Interviewer: The target is an Rrf2 family protein from Eubacteriales: MLFTKECDYAIRIMRALSSGELISVSRICEMEHLPSAMTYKITRKLEKSGFLKSCRGTNGGYALNLKLAEISLYDLCAAIDPDILLLECMKEGYHCSMNSPKNPCLVHHEFCRLQNMLVQEMKQKSLAELFR

The starting design is an 80-residue minibinder: GKEKKILEIVERYEKYFEERGMDPKNQNENAAAAVVLRNYRNSPKSPKDLLRTLKQIAKHFGATPALSQAIKELEKEVNQ

Folding the sequences together gives this model.
């Protein structure tokens, strides 16, 4: 689902790290008013996905691994969310008896059109622009 | 030179993964790989860091054949 709670937290975490400094998870939680358990989960997910790098030790934490000017909302959401589709019938392996080559579902096609528009709009601004 | 060959590989796979960012089977891996490759292309600094990051993505999501191939091609140039 596009705009999940995990994507919202990912955006807030990236914003907390926008200075380029190494910042602890506890400090990120304070800066963005985030629940601790979810913040630990999402920062680890962001690191594994290539957005963050970690430093262990007494002054451990996370810092950006990528330039914010080169990251759009689309990039972040697509890498973090389980899927970014507006409708269930757009998922791979979905079977709908009302949508066929001979009898195309107009609702499905309209949401495919809207999906494409949304994705193009999400690509227009970088996180650097959004975090000014 | 080596740097030019690395950038040619990066550009090719960046386009590949960007075109497939909506593929529900591999959405997360494709999106992550695409943004990492674009970031390197626009600010080429450390091919070793690029490789490390791509390998981490592959390990996390369960490497697709395309990402495995991209890593293999980049390793060949980086290790020469």

Where do they meet?

Designer: The binder's second helix lies across the target's Leu66, Asp75 and Ala78, with the preceding loop near target Tyr74 and Ile84. Its third helix meets target residues Glu47 to Gly50. However plausible they seem, all the structures and outcomes here are computed, not measured.

Interviewer: Each design is compared with the baseline, the best so far. With methionine in place of the binder's Glu29, is predicted binding tightened or loosened?

Designer: Tightened, by the look of it, so this becomes the baseline. Neither side chain at this second-helix position steadily touches the target, and binder Met22 and Gln27 lose packing against target Tyr74 and Ala78, respectively. The contacts don't explain the gain.

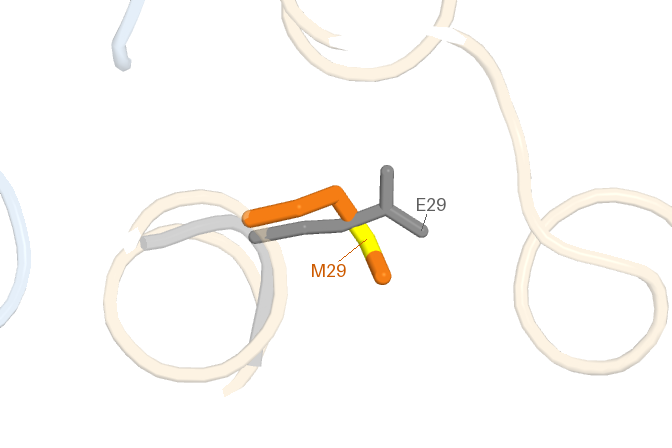
Binder Glu29 to methionine, with the old side chain gray and the new orange; target residues, blue in close-ups, are too distant to appear. The close-ups each come from a single predicted structure, whose polar contacts are dashed; the description keeps to bonds found in a majority of the models.

Interviewer: With histidine in place of Asn28, is the binder predicted to hold on as well?

Designer: No, far less well. Asn28 hydrogen-bonds to the target backbone at Ala78, Ala79 and Asp81. Histidine trades the Ala79 bond for one to Pro82, and its binder neighbor Gln27 loses all three of its backbone bonds. The ring probably crowds a network suited to small amides.

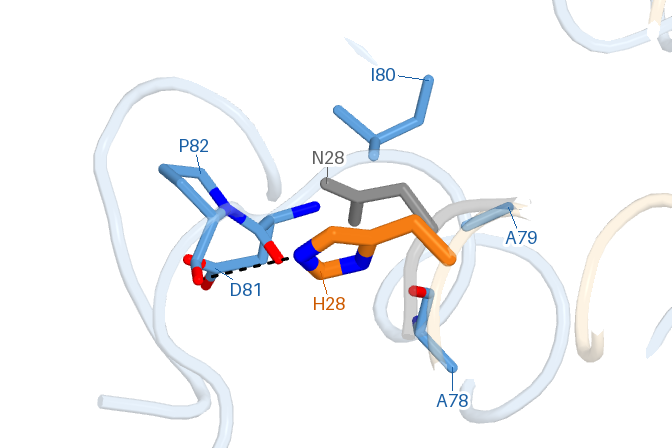
Binder Asn28 to histidine, beside target Ala78 through Pro82.

Interviewer: Up, down or flat: predicted binding with arginine in place of Ala31?

Designer: Down, sharply. Ala31, on the second helix, nestles against target Ala78 and Ala79. Arginine bonds instead to the backbone of target Pro82, and the binder shifts. Contacts appear with target Asn65 and Lys67, but binder Gln27 loses its backbone bonds.

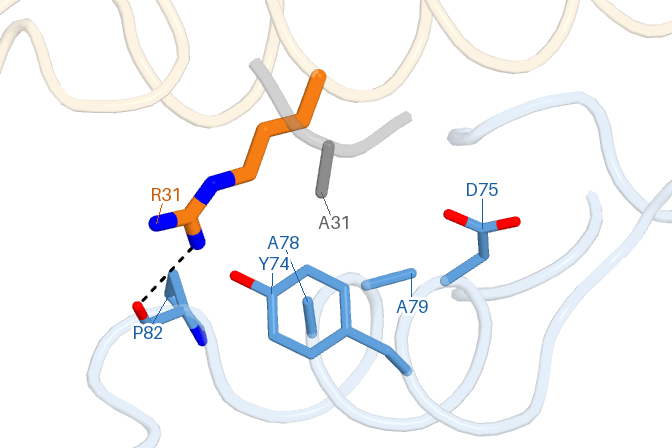
Binder Ala31 to arginine, with target Ala78, Ala79 and Pro82.

Interviewer: Does lysine in place of Ala31 give a stronger or weaker predicted binder?

Designer: A much weaker one. Lysine also gives up the alanine's packing for a bond to target Pro82, and again binder Gln27's bonds go. I infer that this close fit has no room for a long, charged side chain.

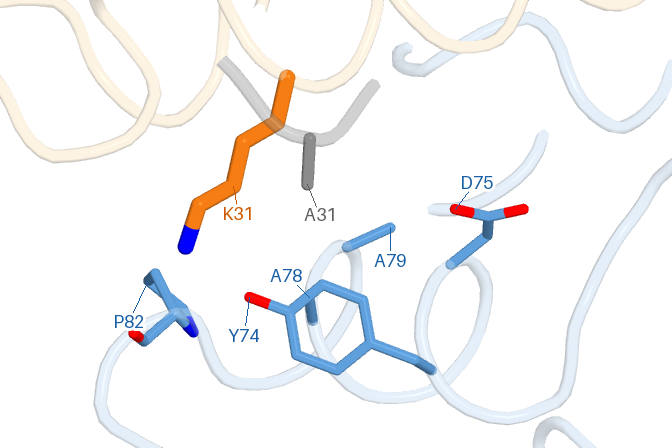
Binder Ala31 to lysine, with target Ala78, Ala79 and Pro82.

Interviewer: Does isoleucine in place of Asn28 tighten or loosen modelled binding?

Designer: It loosens it greatly. No reliable binding arrangement emerges, so I can't describe new contacts. Isoleucine's side chain cannot make asparagine's hydrogen bonds. Taken with histidine, that suggests the position needs both polarity and a particular shape.

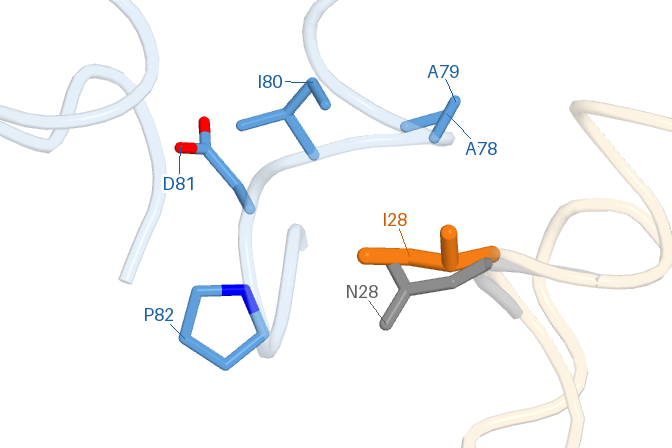
Binder Asn28 to isoleucine, laid onto the baseline pose beside target Ala78 through Pro82.

Interviewer: With serine in place of Ala32, is the predicted hold as good as before?

Designer: Yes, and even better, so serine joins Met29 in the baseline. Both residues rest against target Ser49 from the second helix. Elsewhere, binder Gln27 regains its packing on target Ala78, and binder Val36 meets target Gly50. The small hydroxyl makes no evident bond to the target, so the benefit may come from subtly better seating.

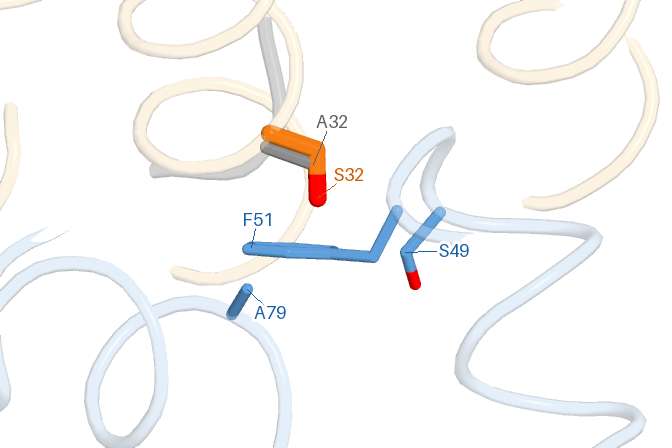
Binder Ala32 to serine, near target Ser49, Phe51 and Ala79.

Interviewer: With leucine in place of Met22, is expected binding up, down or flat?

Designer: Flat, and the baseline stands. From the binder's loop, methionine spans target Tyr74, Ile84, Gln115 and Val119. The shorter leucine keeps Ile84 and finds Leu85 instead of the others. This largely greasy patch seems to accept different ways of covering it.

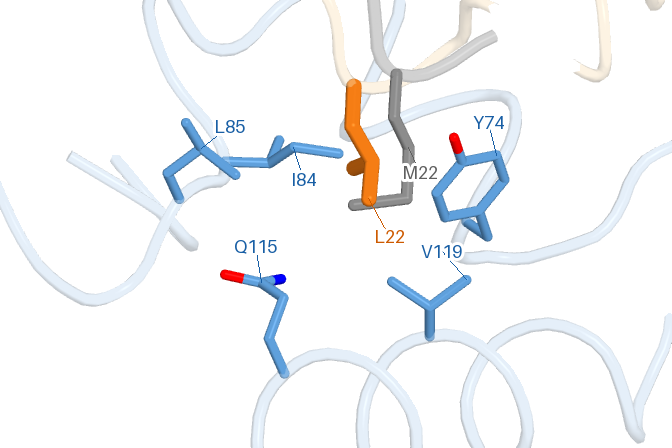
Binder Met22 to leucine, among target Tyr74, Ile84, Leu85, Gln115 and Val119.

Interviewer: Is the design with asparagine in place of Asp49 predicted to be stronger or weaker?

Designer: Neither; it comes out equivalent and isn't kept. The aspartate, on the third helix, has no steady target contact. Asparagine hydrogen-bonds to target Asn65, as binder Arg52 now does, while binder Gln27 loses packing on target Ala78 and Asp83. The gains and losses may cancel.

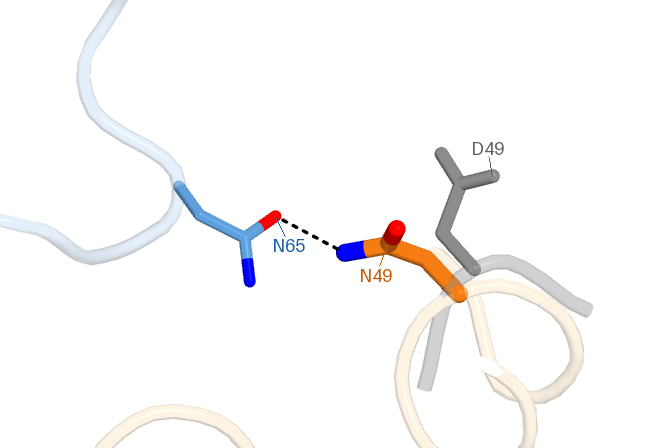
Binder Asp49 to asparagine, near target Asn65.

Interviewer: With methionine in place of Gln56, does predicted binding tighten or loosen?

Designer: Seemingly neither, so glutamine stays. It reaches from the third helix to bond with target Glu47's backbone and lean on Lys48. Methionine cannot make that bond but packs against both residues, which apparently serves as well.

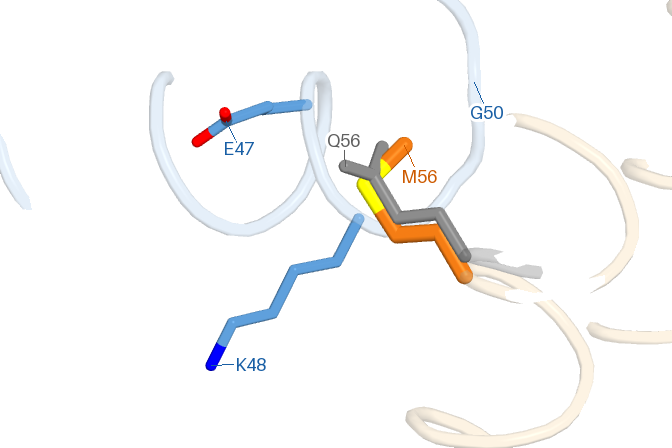
Binder Gln56 to methionine, beside target Glu47, Lys48 and Gly50.

Interviewer: With glutamine in place of Val36, is the binder expected to hold on as well?

Designer: No, less well. Valine, on the second helix, sits against target Gly50 and Leu66. Glutamine keeps both contacts and adds a bond to Gly50's backbone, but binder Thr53 loses touch with that glycine. A compact nonpolar group probably suits this spot better, despite offering no hydrogen bond.

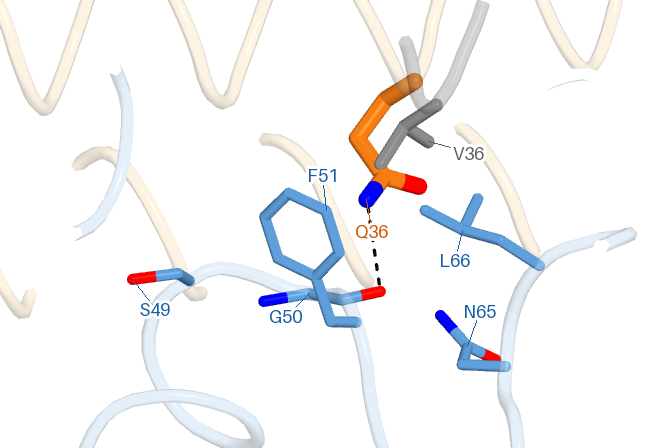
Binder Val36 to glutamine, with target Gly50 and Leu66.

Interviewer: Which way does predicted binding go with isoleucine in place of Gln27?

Designer: Down. Glutamine bonds to the target backbone at Ala78, Asp81 and Ile84, whereas isoleucine merely packs against Ile84. Binder Asn28 also loses its bond to target Ala79. New contacts with target Glu92 and Ser49's backbone evidently don't replace that polar network.

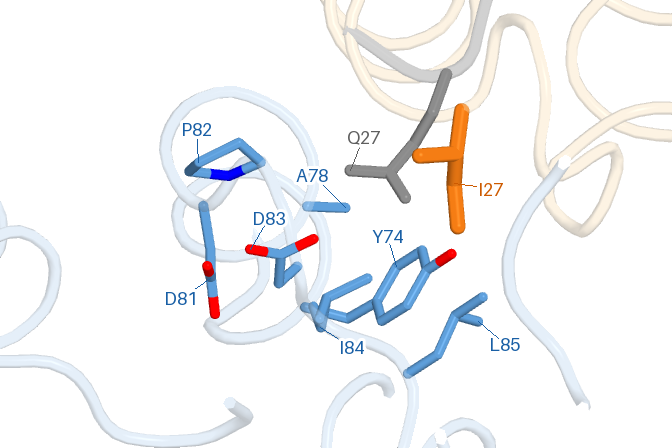
Binder Gln27 to isoleucine, with target Ala78, Asp81 and Ile84.

Interviewer: Does tyrosine in place of His60 make a stronger or weaker binder in the prediction?

Designer: Neither, and histidine stays. On the third helix, it lies against target Lys48. The larger tyrosine also reaches target Lys45, while binder Thr53 loses contact with target Gly50. Either ring seems adequate beside these flexible lysine chains.

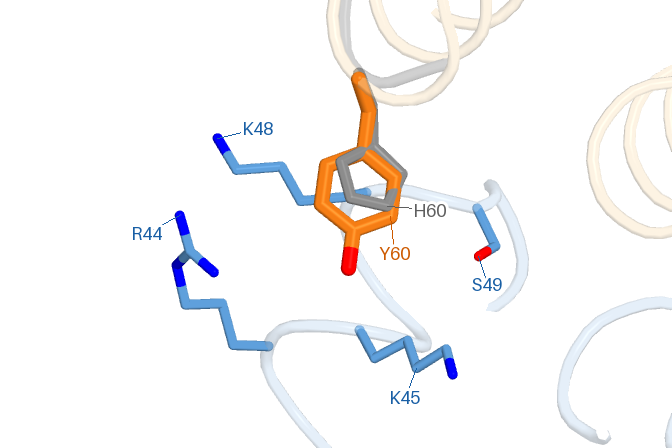
Binder His60 to tyrosine, beside target Lys45 and Lys48.

Interviewer: With serine in place of Gly21, is modelled binding tighter or looser?

Designer: Apparently neither, so the baseline is unchanged. This loop glycine now only grazes target Tyr74, while serine packs against it and hydrogen-bonds to it. Binder Pro24 gains contact with target Leu85, and binder Gln27 loses its packing on target Ala78. The added bond brings no net benefit.

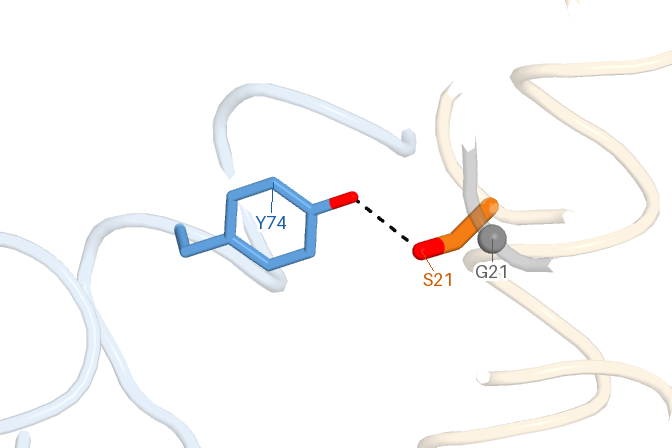
Binder Gly21 to serine, beside target Tyr74.

Interviewer: Does the predicted hold match the baseline's with phenylalanine in place of Ile57?

Designer: No, it is weaker. Isoleucine, on the third helix, touches target Ser49. Phenylalanine also reaches target Gly50, but binder Val36 and Thr53 both lose that glycine, and Thr53 loses its bond to target Asn65. The bulky ring may push its neighbors away.

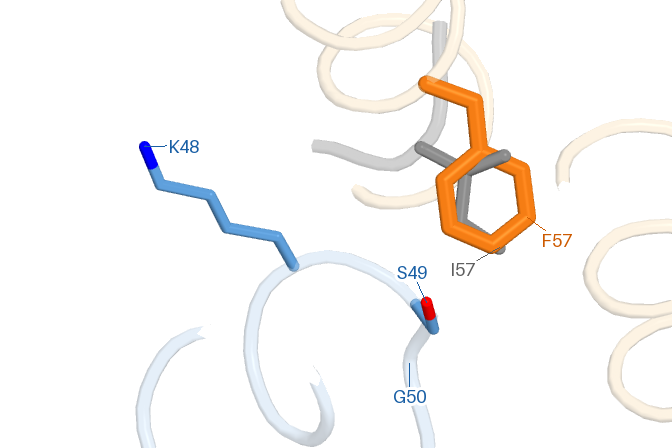
Binder Ile57 to phenylalanine, with target Lys48, Ser49 and Gly50.

Interviewer: Up, down or flat: expected binding with phenylalanine in place of Met22?

Designer: Flat, so methionine remains. The ring keeps target Ile84, Gln115 and Val119 and exchanges Tyr74 for Leu85, while binder Gln27 loses packing on target Ala78. As with leucine, hydrophobic character seems to matter more than exact shape here.

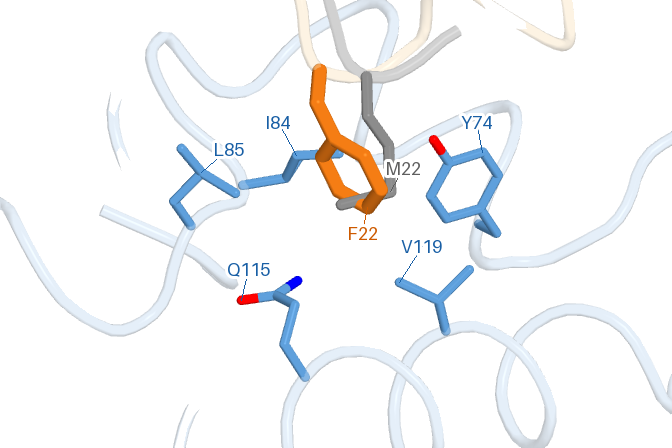
Binder Met22 to phenylalanine, among target Tyr74, Ile84, Leu85, Gln115 and Val119.

Interviewer: And methionine in place of Ile57: a stronger or weaker predicted binder?

Designer: Neither, so it isn't adopted. Methionine touches target Ser49 as isoleucine does. Binder Gln27 and Thr53 lose some packing, but Thr53's bond to target Asn65 survives. A flexible chain presumably fits where the rigid ring struggles.

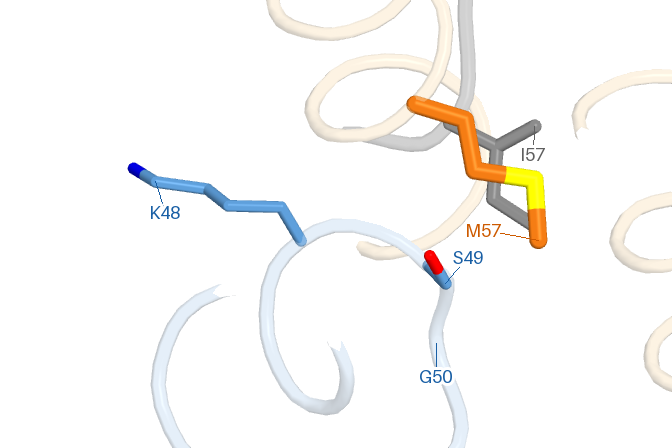
Binder Ile57 to methionine, with target Lys48, Ser49 and Gly50.

Interviewer: Which design comes out best overall?

Designer: The one with methionine in place of Glu29 and serine in place of Ala32. It is predicted to bind far better than the start, with a confidently modelled interface: GKEKKILEIVERYEKYFEERGMDPKNQNMNASAAVVLRNYRNSPKSPKDLLRTLKQIAKHFGATPALSQAIKELEKEVNQ

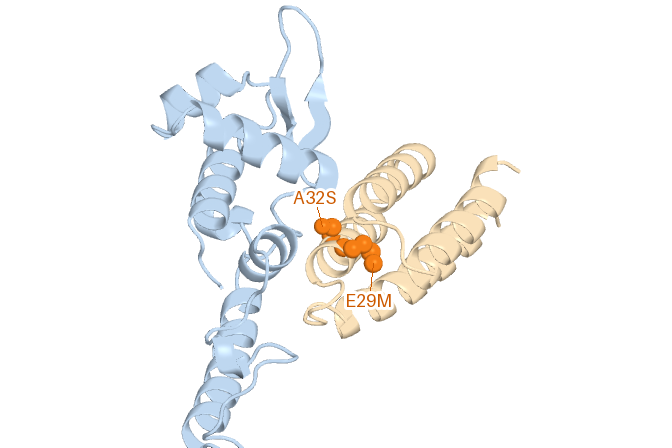
The final complex, with the target pale blue, the binder pale orange and the mutated side chains as orange spheres.

Interviewer: So what does this target want from a binder?

Designer: Above all, the predictions favor the amides of binder Gln27 and Asn28, bonded to the target backbone between Ala78 and Ile84, with a small Ala31 alongside. They also favor serine at 32, compact nonpolar valine at 36, an aliphatic side chain at 57 and, for unclear reasons, methionine at 29. Position 22 accepts each hydrophobic residue tried, and 21, 49, 56 and 60 tolerate their mutations without gain.

The model also has binder Val35 against target Phe51, Leu66 and Ile71, and binder Arg38 in a salt bridge with target Asp75, though no mutation tests these.

The predictions argue against long, charged side chains at 31, a ring at 28 or 57, glutamine at 36, and nonpolar replacements for the two amides. An extra hydrogen bond is no reason to expect tighter binding when it disturbs neighboring contacts.